Designing a minibinder for a bacterial nucleotidyltransferase domain

This site poses a mixed chemical problem: exposed aromatic rings lie near a cluster of carboxylates, so a binder faces both greasy and negatively charged surfaces. The target is a bacterial nucleotidyltransferase domain-containing protein. Every structure and effect on binding here is a computer model's judgment of the interface, not a measurement.

Target sequence: MAFQLEKITALAELYGTTRLYLFGSALDNPDEARDIDLACDGISGWKLYELAARLENELNIPFDVVPLSPPNKFTRLIEQRGRRLL

Starting binder: QRRLRLRLIYLGPPDADKVVFVRARTPNGVYEVAGVGDPELASAFLSEEVRAEYGVDPTLEVEEIPASQVSPAVLRVMRRAAERARERARALQ

The two are predicted to dock like this:
């Protein structure tokens, strides 16, 4: 997990991400997680999907990536309870 | 100084065959989103979100391209993201 988090963060930075959070089941139950949920800021919606596809290809596990902007109740919960990676 | 640039994810049918880019122009900045779905539904959803969050009426620009022009890996991710966003929007009600 720790090595994967460094790779995840490095790839997200390469795509222009300015803030990155891990949330969802990978945070709560890492051994049982079937996908990895990330929240990103700083990149366009197109690049958000390209980043998720690149991560899935590199790490061979599904990634779901959501934007942190515009802020809403869901993004505020992620910022409150998620693990900041960037 | 610099205008704040925000990115929005819209919701659409997960089996849509088009990729949609929507830009919402406001006095406070430009909001961009790309996703899979119906451009009219995405535009209505984005207008309501911008109005609810920022209290302004956006001007919308919509561009769509066939899903066949997008790599299968990116399209799969976009469709999954649209489905997940729809589920989360219902939960937030």
């Amino acid at each position: 997990m720790a090595f994967q988090l460094e790779k995840i963060t490095a790839l997200a930075e390469l795509y222009g991400t300015t803030r990155l959070y891990l949330f969802g089941s990978a945070l709560d139950n890492p051994d049982e997680a079937r996908d990895i949920d990330l929240a990103c800021d700083g990149i366009s919606g197109w690049k958000l999907y390209e980043l998720a596809a690149r991560l899935e290809n590199e790490l061979n596990i599904p990634f779901d990536v959501v934007p942190l902007s515009p802020p809403n109740k869901f993004t505020r919960l992620i910022e409150q309870r998620g693990r900041r990676l960037l | 100084q610099r205008r704040l640039r925000l990115r929005l994810i819209y919701l659409g049918p997960p089996d849509a065959d088009k990729v949609v880019f929507v830009r919402a122009r406001t006095p406070n900045g430009v909001y961009e989103v790309a996703g899979v779905g119906d451009p009219e539904l995405a535009s209505a959803f984005l207008s309501e979100e911008v109005r609810a969050e920022y209290g302004v009426d956006p001007t919308l620009e919509v561009e769509e391209i066939p899903a066949s022009q997008v790599s299968p890996a990116v399209l799969r991710v976009m469709r999954r993201a649209a489905e997940r966003a729809r589920e989360r929007a219902r939960a937030l009600q």

At the start, the binder's strands and second helix cover target W46 and Y49, while arginines on that helix meet target D35, D37, E56 and D64. Each candidate makes replacements in the parent, the best binder so far.

1. What does R7Y+G35R+R80M+R88E do? Binder R7 and G35 graze the target, R80 forms salt bridges with target E56 and D64, and R88 with target D37. Prediction: computed binding goes down sharply. No reliable pose emerges. Removing positive charges and bringing a glutamate toward the aspartates probably spoils the charge match.

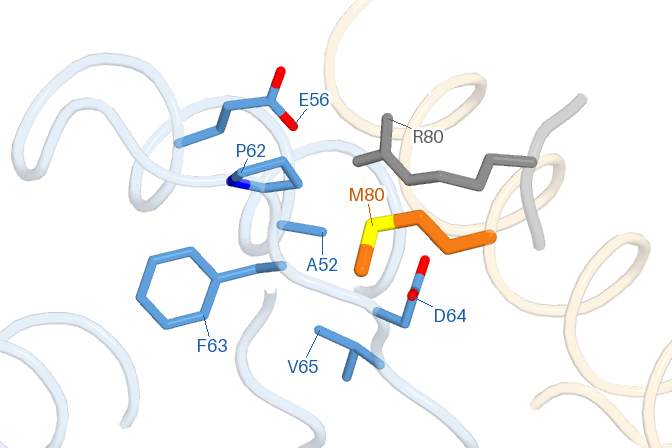
R80M on the parent's pose near target E56, P62 and D64, with the old side chain gray, the new one orange and target residues blue. Here and below, any dashes link polar atoms that lie close in one sampled model; the text counts only contacts that most of the models share.

2. How does E53A+R76V+M78Y+R84Q fare? Binder E53 skims target P71, R76 pairs with target E56, M78 rests on target W46 and Y49, and R84 bridges the target's aspartates. Prediction: this is a poorer predicted binder. Its placement is uncertain, but neither valine nor glutamine can sustain a salt bridge, which may explain the drop.

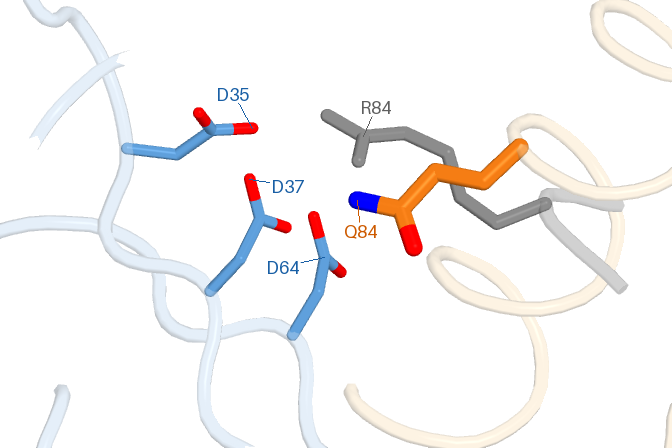
R84Q on the parent's pose, beside target D35, D37 and D64.

3. What about A73T+M78T+R80Y? Binder A73 brushes target A53, M78 covers the target's aromatic pair, and R80 reaches target E56 and D64. Prediction: predicted affinity falls. The model finds no dependable arrangement. Threonine offers less nonpolar surface than methionine and tyrosine lacks arginine's charge, so both patches may suffer.

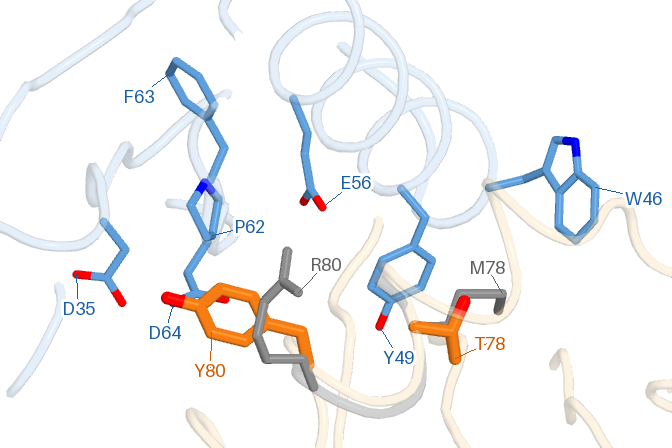
R80Y and M78T on the parent's pose, near target W46, Y49, E56 and D64.

4. Does L6V+I9L+R76H+R84M help or hurt? Binder L6 and I9 lightly touch target P70 and Y49, respectively, while R76 and R84 make salt bridges. Prediction: the set is expected to reduce affinity. With no trustworthy pose, the lost charges are likelier culprits than the conservative loop replacements.

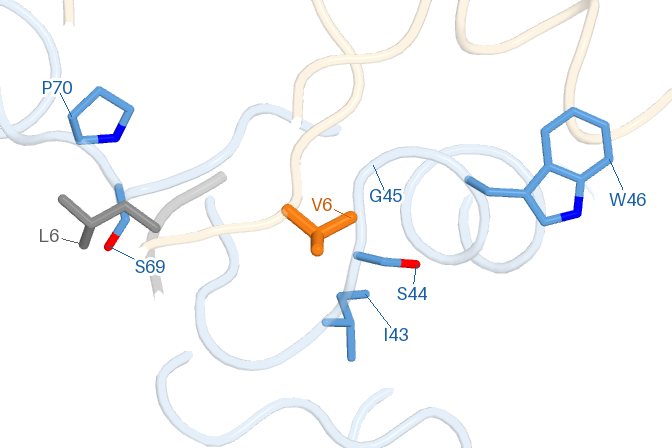
L6V on the parent's pose, near target W46, S69 and P70.

5. What follows from E53K+V70L+A73P+R76Q? Binder E53 and A73 make marginal contact, V70 sits against target W46, and R76 pairs with target E56. Prediction: predicted affinity is lower. The pose is unresolved. Glutamine gives up the ion pair, and proline might disturb the second helix.

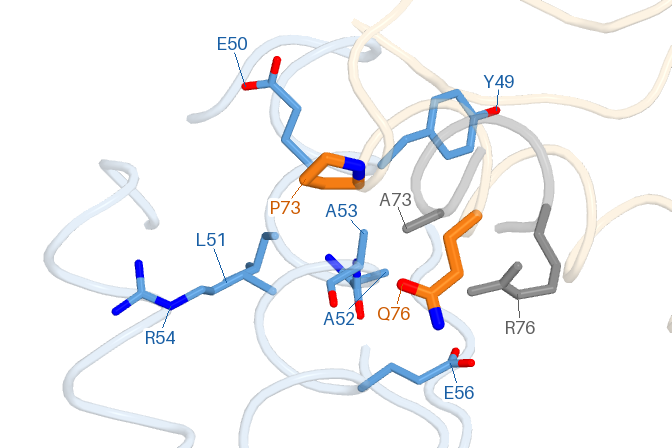
R76Q and A73P on the parent's pose, near target A53 and E56.

6. Where does Y31E+Y54Q+V77A+R84K lead? Binder Y31 has no steady contact, Y54 grazes target P70, V77 touches target Y49, A52 and A53, and R84 bridges the aspartates. Prediction: predicted affinity rises, and this candidate becomes the parent. The binder shifts. Its A77 rests on target A52, K84 keeps salt bridges to target D35 and D37, and R88 replaces R80 as a partner of target D64, also reaching target F23. A smaller residue at 77 may let the helix settle while lysine preserves the charge.

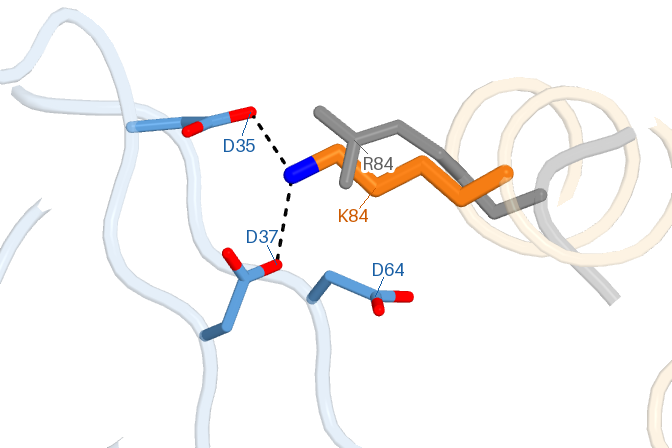
R84K beside target D35, D37 and D64.

7. How does V74E+A77K+A81S compare? Binder V74 lies against target W46 and E50, A77 against target A52, and A81 just reaches target Y49 and D64. Prediction: it is a much poorer predicted binder. No convincing pose results. Glutamate would face an acidic neighbor, and lysine may crowd the helix contact.

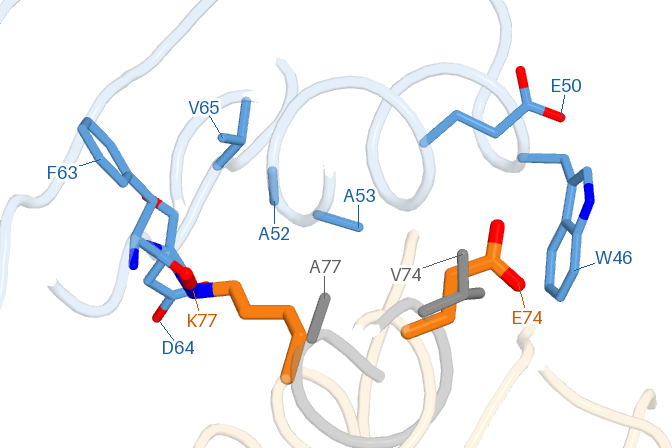
A77K and V74E near target W46, E50, A52 and A53.

8. What happens with A34G+R76K+M78A+R88E? Binder A34 makes a backbone hydrogen bond to target Y49, R76 pairs with target E56, M78 covers the aromatic pair, and R88 bridges target D37 and D64. Prediction: predicted affinity falls steeply. The placement is unreliable, plausibly because charge reversal at 88 compounds lost packing at 78.

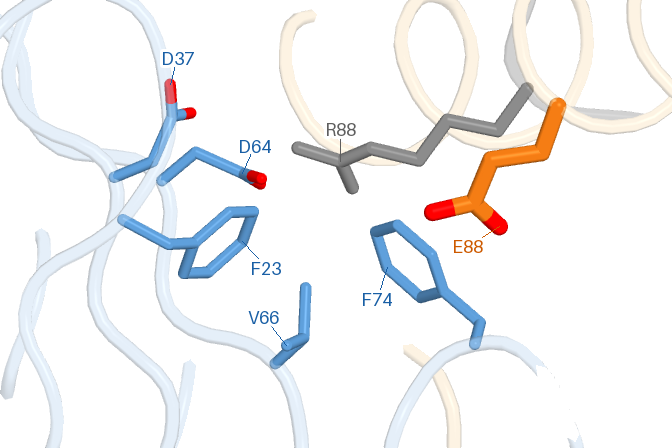
R88E on the parent's pose, near target F23, D37, D64 and F74.

9. And Q1K+L8W+A77M? Binder Q1 makes no lasting contact, L8 leans on target Y49, and A77 on target A52. Prediction: computed binding goes down. Methionine reaches target Y49, A52 and A53, but tryptophan only brushes target P67 and N72, and binder A34 loses its hydrogen bond. The added bulk may displace useful contacts.

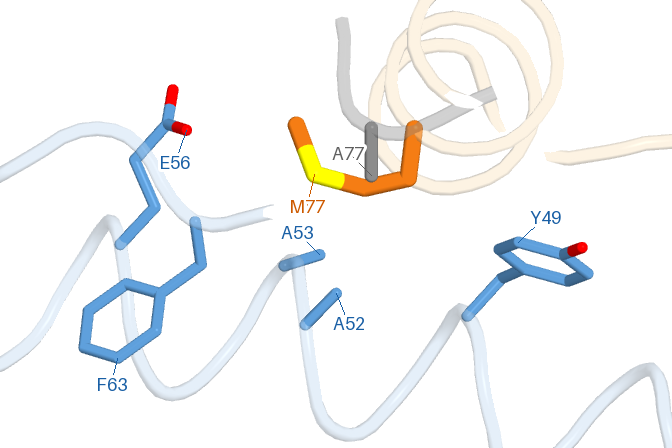
A77M beside target Y49, A52 and A53.

10. What is the effect of A34T+G35M+A77W? Binder A34 hydrogen-bonds to target Y49, G35 skims that ring, and A77 touches target A52. Prediction: these replacements are expected to reduce affinity greatly. The model cannot place the binder with confidence. Each enlarges a small residue near the target, which suggests crowding.

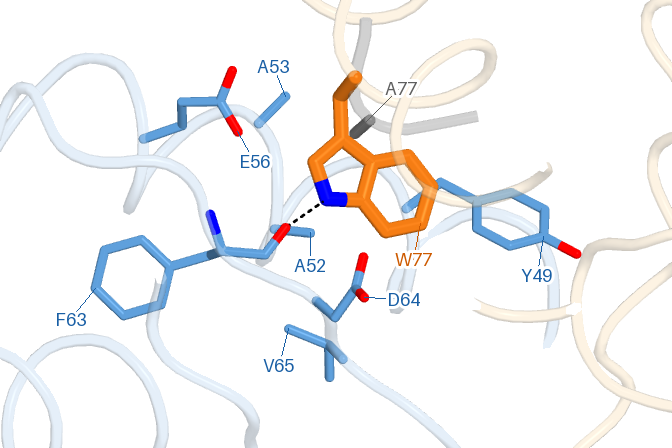
A77W near target Y49, A52, A53 and E56.

11. How does R2N+F21L+E31Y+V50I perform? Binder F21 rests on target W46, while R2, E31 and V50 have no steady partners. Prediction: predicted affinity is much higher, making this the parent. In a shifted pose, L21 only grazes target G45 and W46, but the restored Y31 covers target S69 and P70. Binder I50 and L46 also meet that proline, and binder E32 forms a backbone hydrogen bond with target G45. The gain probably reflects this broader footprint, though no replacement is tested alone.

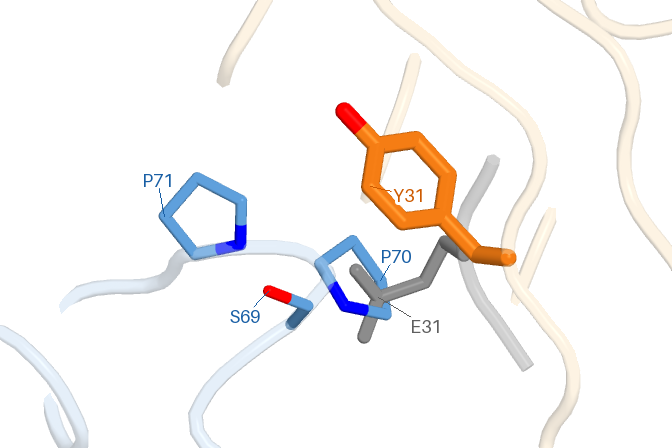
E31Y beside target S69, P70 and P71, with the old binder laid onto the new pose.

12. What comes of L8P+I9G+P66D? None of these binder residues now touches the target consistently. Prediction: the set is expected to enhance affinity and is carried forward. Binder P8 nestles against target N72 and F74, while G9 and D66 stay out of contact. Proline's ring suits an aromatic face, and the neighboring glycine may help the loop turn.

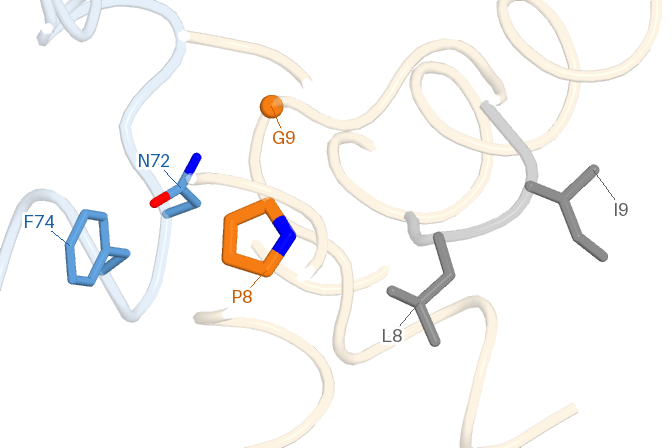
L8P and I9G near target N72 and F74, with the old binder laid onto the new pose.

13. What does V33M+E53R+I65V+R80G change? Binder V33 brushes target G45 and P70, E53 now pairs with target R76, I65 touches target W46, and R80 pairs with target E56. Prediction: predicted affinity drops a long way. Binder R53 sits near the like charge of target R76, the other new residues lose contact, and the backbone bond to target G45 disappears. Repulsion and lost contacts probably both contribute.

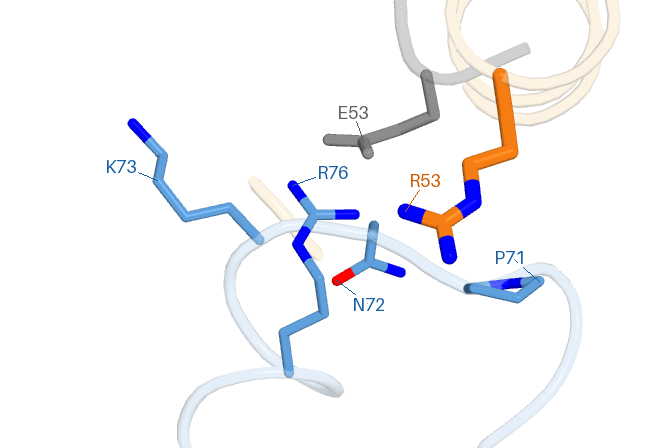
E53R near target P71, N72, K73 and R76.

14. How about V22I+A81S+E83R? Binder A81 lies against target Y49, while V22 and E83 have no stable contact. Prediction: this is a better predicted binder and takes over as parent. Serine keeps the contact, binder A34 gains packing on the same tyrosine, and I22 and R83 remain unengaged. These contacts do not clearly explain the gain.

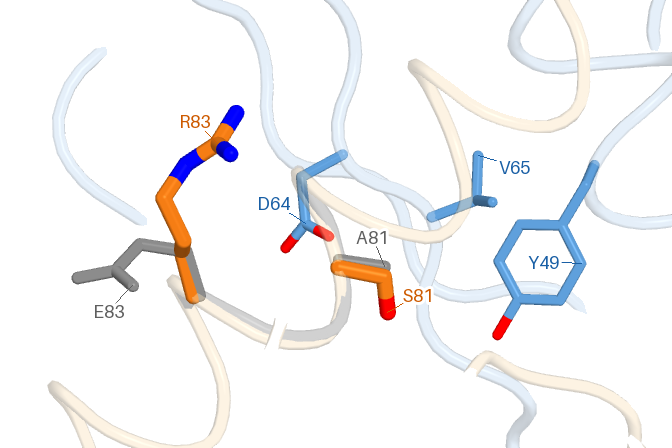
A81S and E83R, with target Y49, D64 and V65.

15. What results from V33N+E53T+A77K? Binder V33 grazes the target, E53 pairs with target R76, and A77 now rests on target Y49. Prediction: computed binding goes down markedly. Binder T53 hydrogen-bonds to the backbone of target P71 but loses the salt bridge. Binder K77 captures target E56, while R80 turns to target D35. The new ion pairs apparently fail to repay those lost.

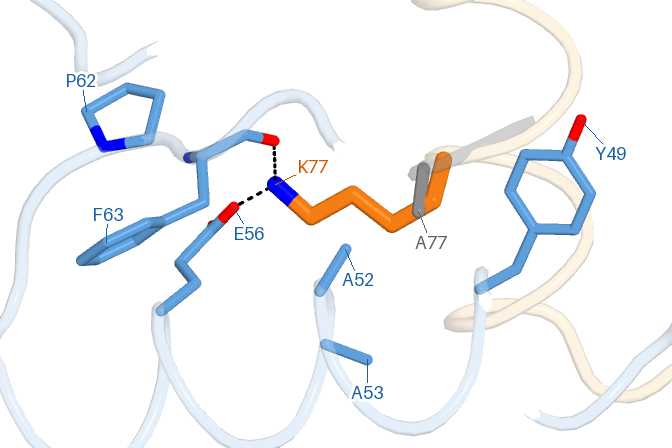
A77K beside target Y49, A52, A53 and E56.

16. Which way does P8Q+Q54I+M78I move binding? Binder P8 touches target F74, Q54 skims target P70 and P71, and M78 covers target W46 and Y49. Prediction: predicted affinity is far lower. Binder I54 and I78 keep similar contacts, Q8 moves over to hydrogen-bond with target Y49, and Y31 leaves target P71. Loop rearrangement may be costly, but the contacts leave so large a drop unexplained.

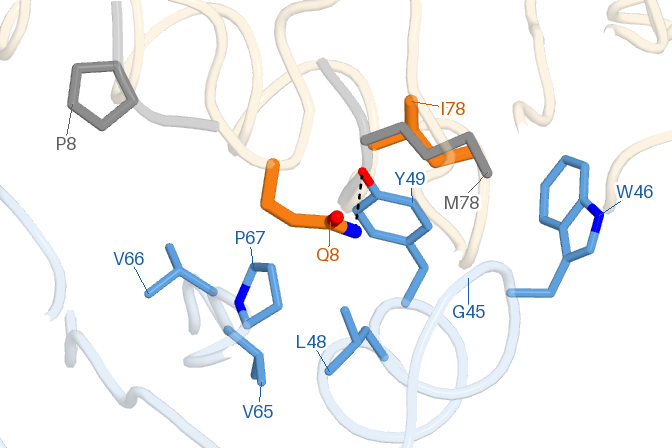
P8Q and M78I near target W46, L48, Y49 and P67, with the old binder laid onto the new pose.

17. How does P8T+L21F+A77W+R88Y turn out? Binder P8 touches target F74, L21 target W46, and A77 target Y49, while R88 bridges target D37 and D64. Prediction: predicted affinity falls heavily. The pose shifts, and binder F21 and W77 spread over more surface, but T8 and Y88 disengage and Y31 loses target S69 and P71. Extra packing seems a poor trade for those anchors.

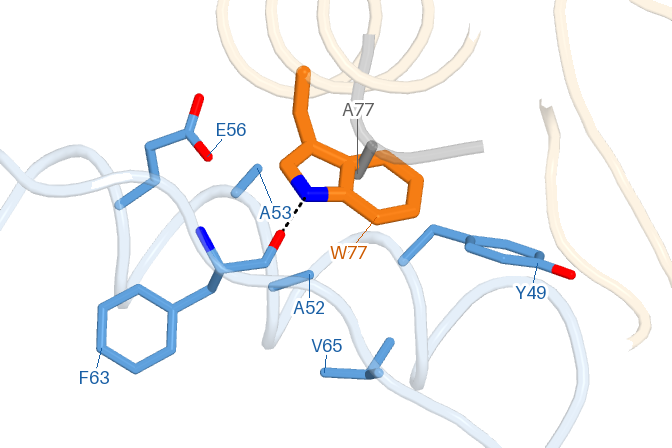
W77, introduced by A77W, beside target Y49, A52, A53 and E56.

18. What does Y31F+A77V+S81A bring? Binder Y31 spans target S69, P70 and P71, while A77 and S81 rest on target Y49. Prediction: it is a far poorer predicted binder. Binder F31 loses target P71, V77 moves to target A52 and A53, A81 makes only glancing contact, and P8 leaves target F74. Even these modest replacements may unseat a close fit.

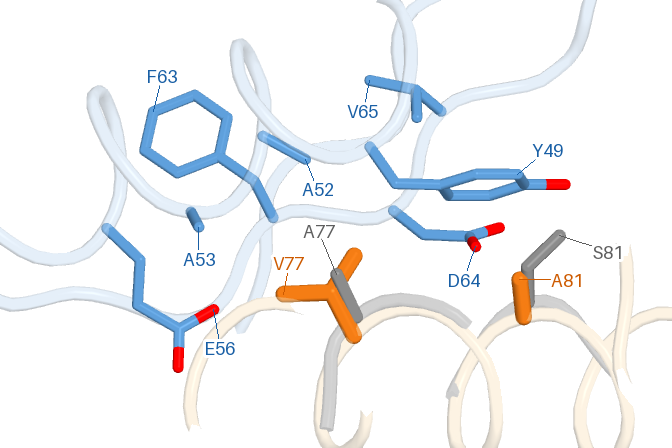
A77V and S81A near target Y49, A52, A53 and D64.

Candidate 14 is the best overall, carrying forward candidates 6, 11 and 12. Its interface is confidently modelled, and its predicted affinity is far above that of the starting binder.

Final binder: QNRLRLRPGYLGPPDADKVVLIRARTPNGVYEVAGVGDPELASAFLSEEIRAEQGVDPTLEVEEIDASQVSPAVLRAMRRSARKARERARALQ

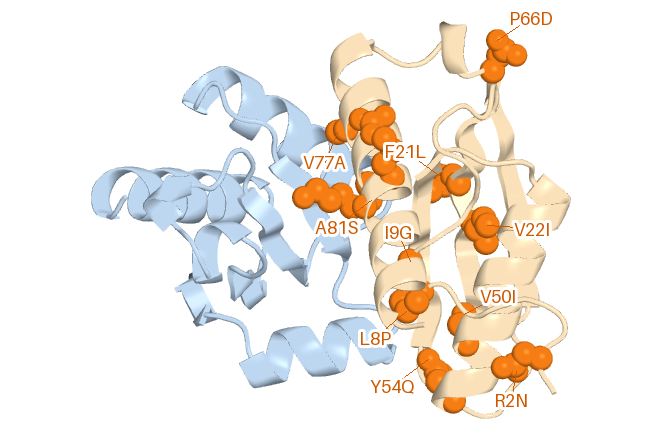
The final complex, with the target pale blue, the binder pale orange and side chains that differ from the start as orange spheres.

What does this target want? Since replacements always come in groups, preferences at single positions are inferences. The predictions favor nonpolar cover for target W46 from binder V19, L21, I65, V70, V74 and M78. Around target Y49 they favor M78 and the small residues A34, A77 and S81. Binder Y31 and P8 extend the interface to target S69 through P71 and to F74, while the backbone of binder E32 bonds to target G45.

The predictions also favor matched charges: binder R76 and R80 at target E56, K84 and R88 at target D35, D37 and D64, and binder E53 at target R76. They argue against neutralizing or reversing those charges, enlarging binder position 77, and replacing M78 or P8. A side chain that touches more of the target does not necessarily raise predicted affinity.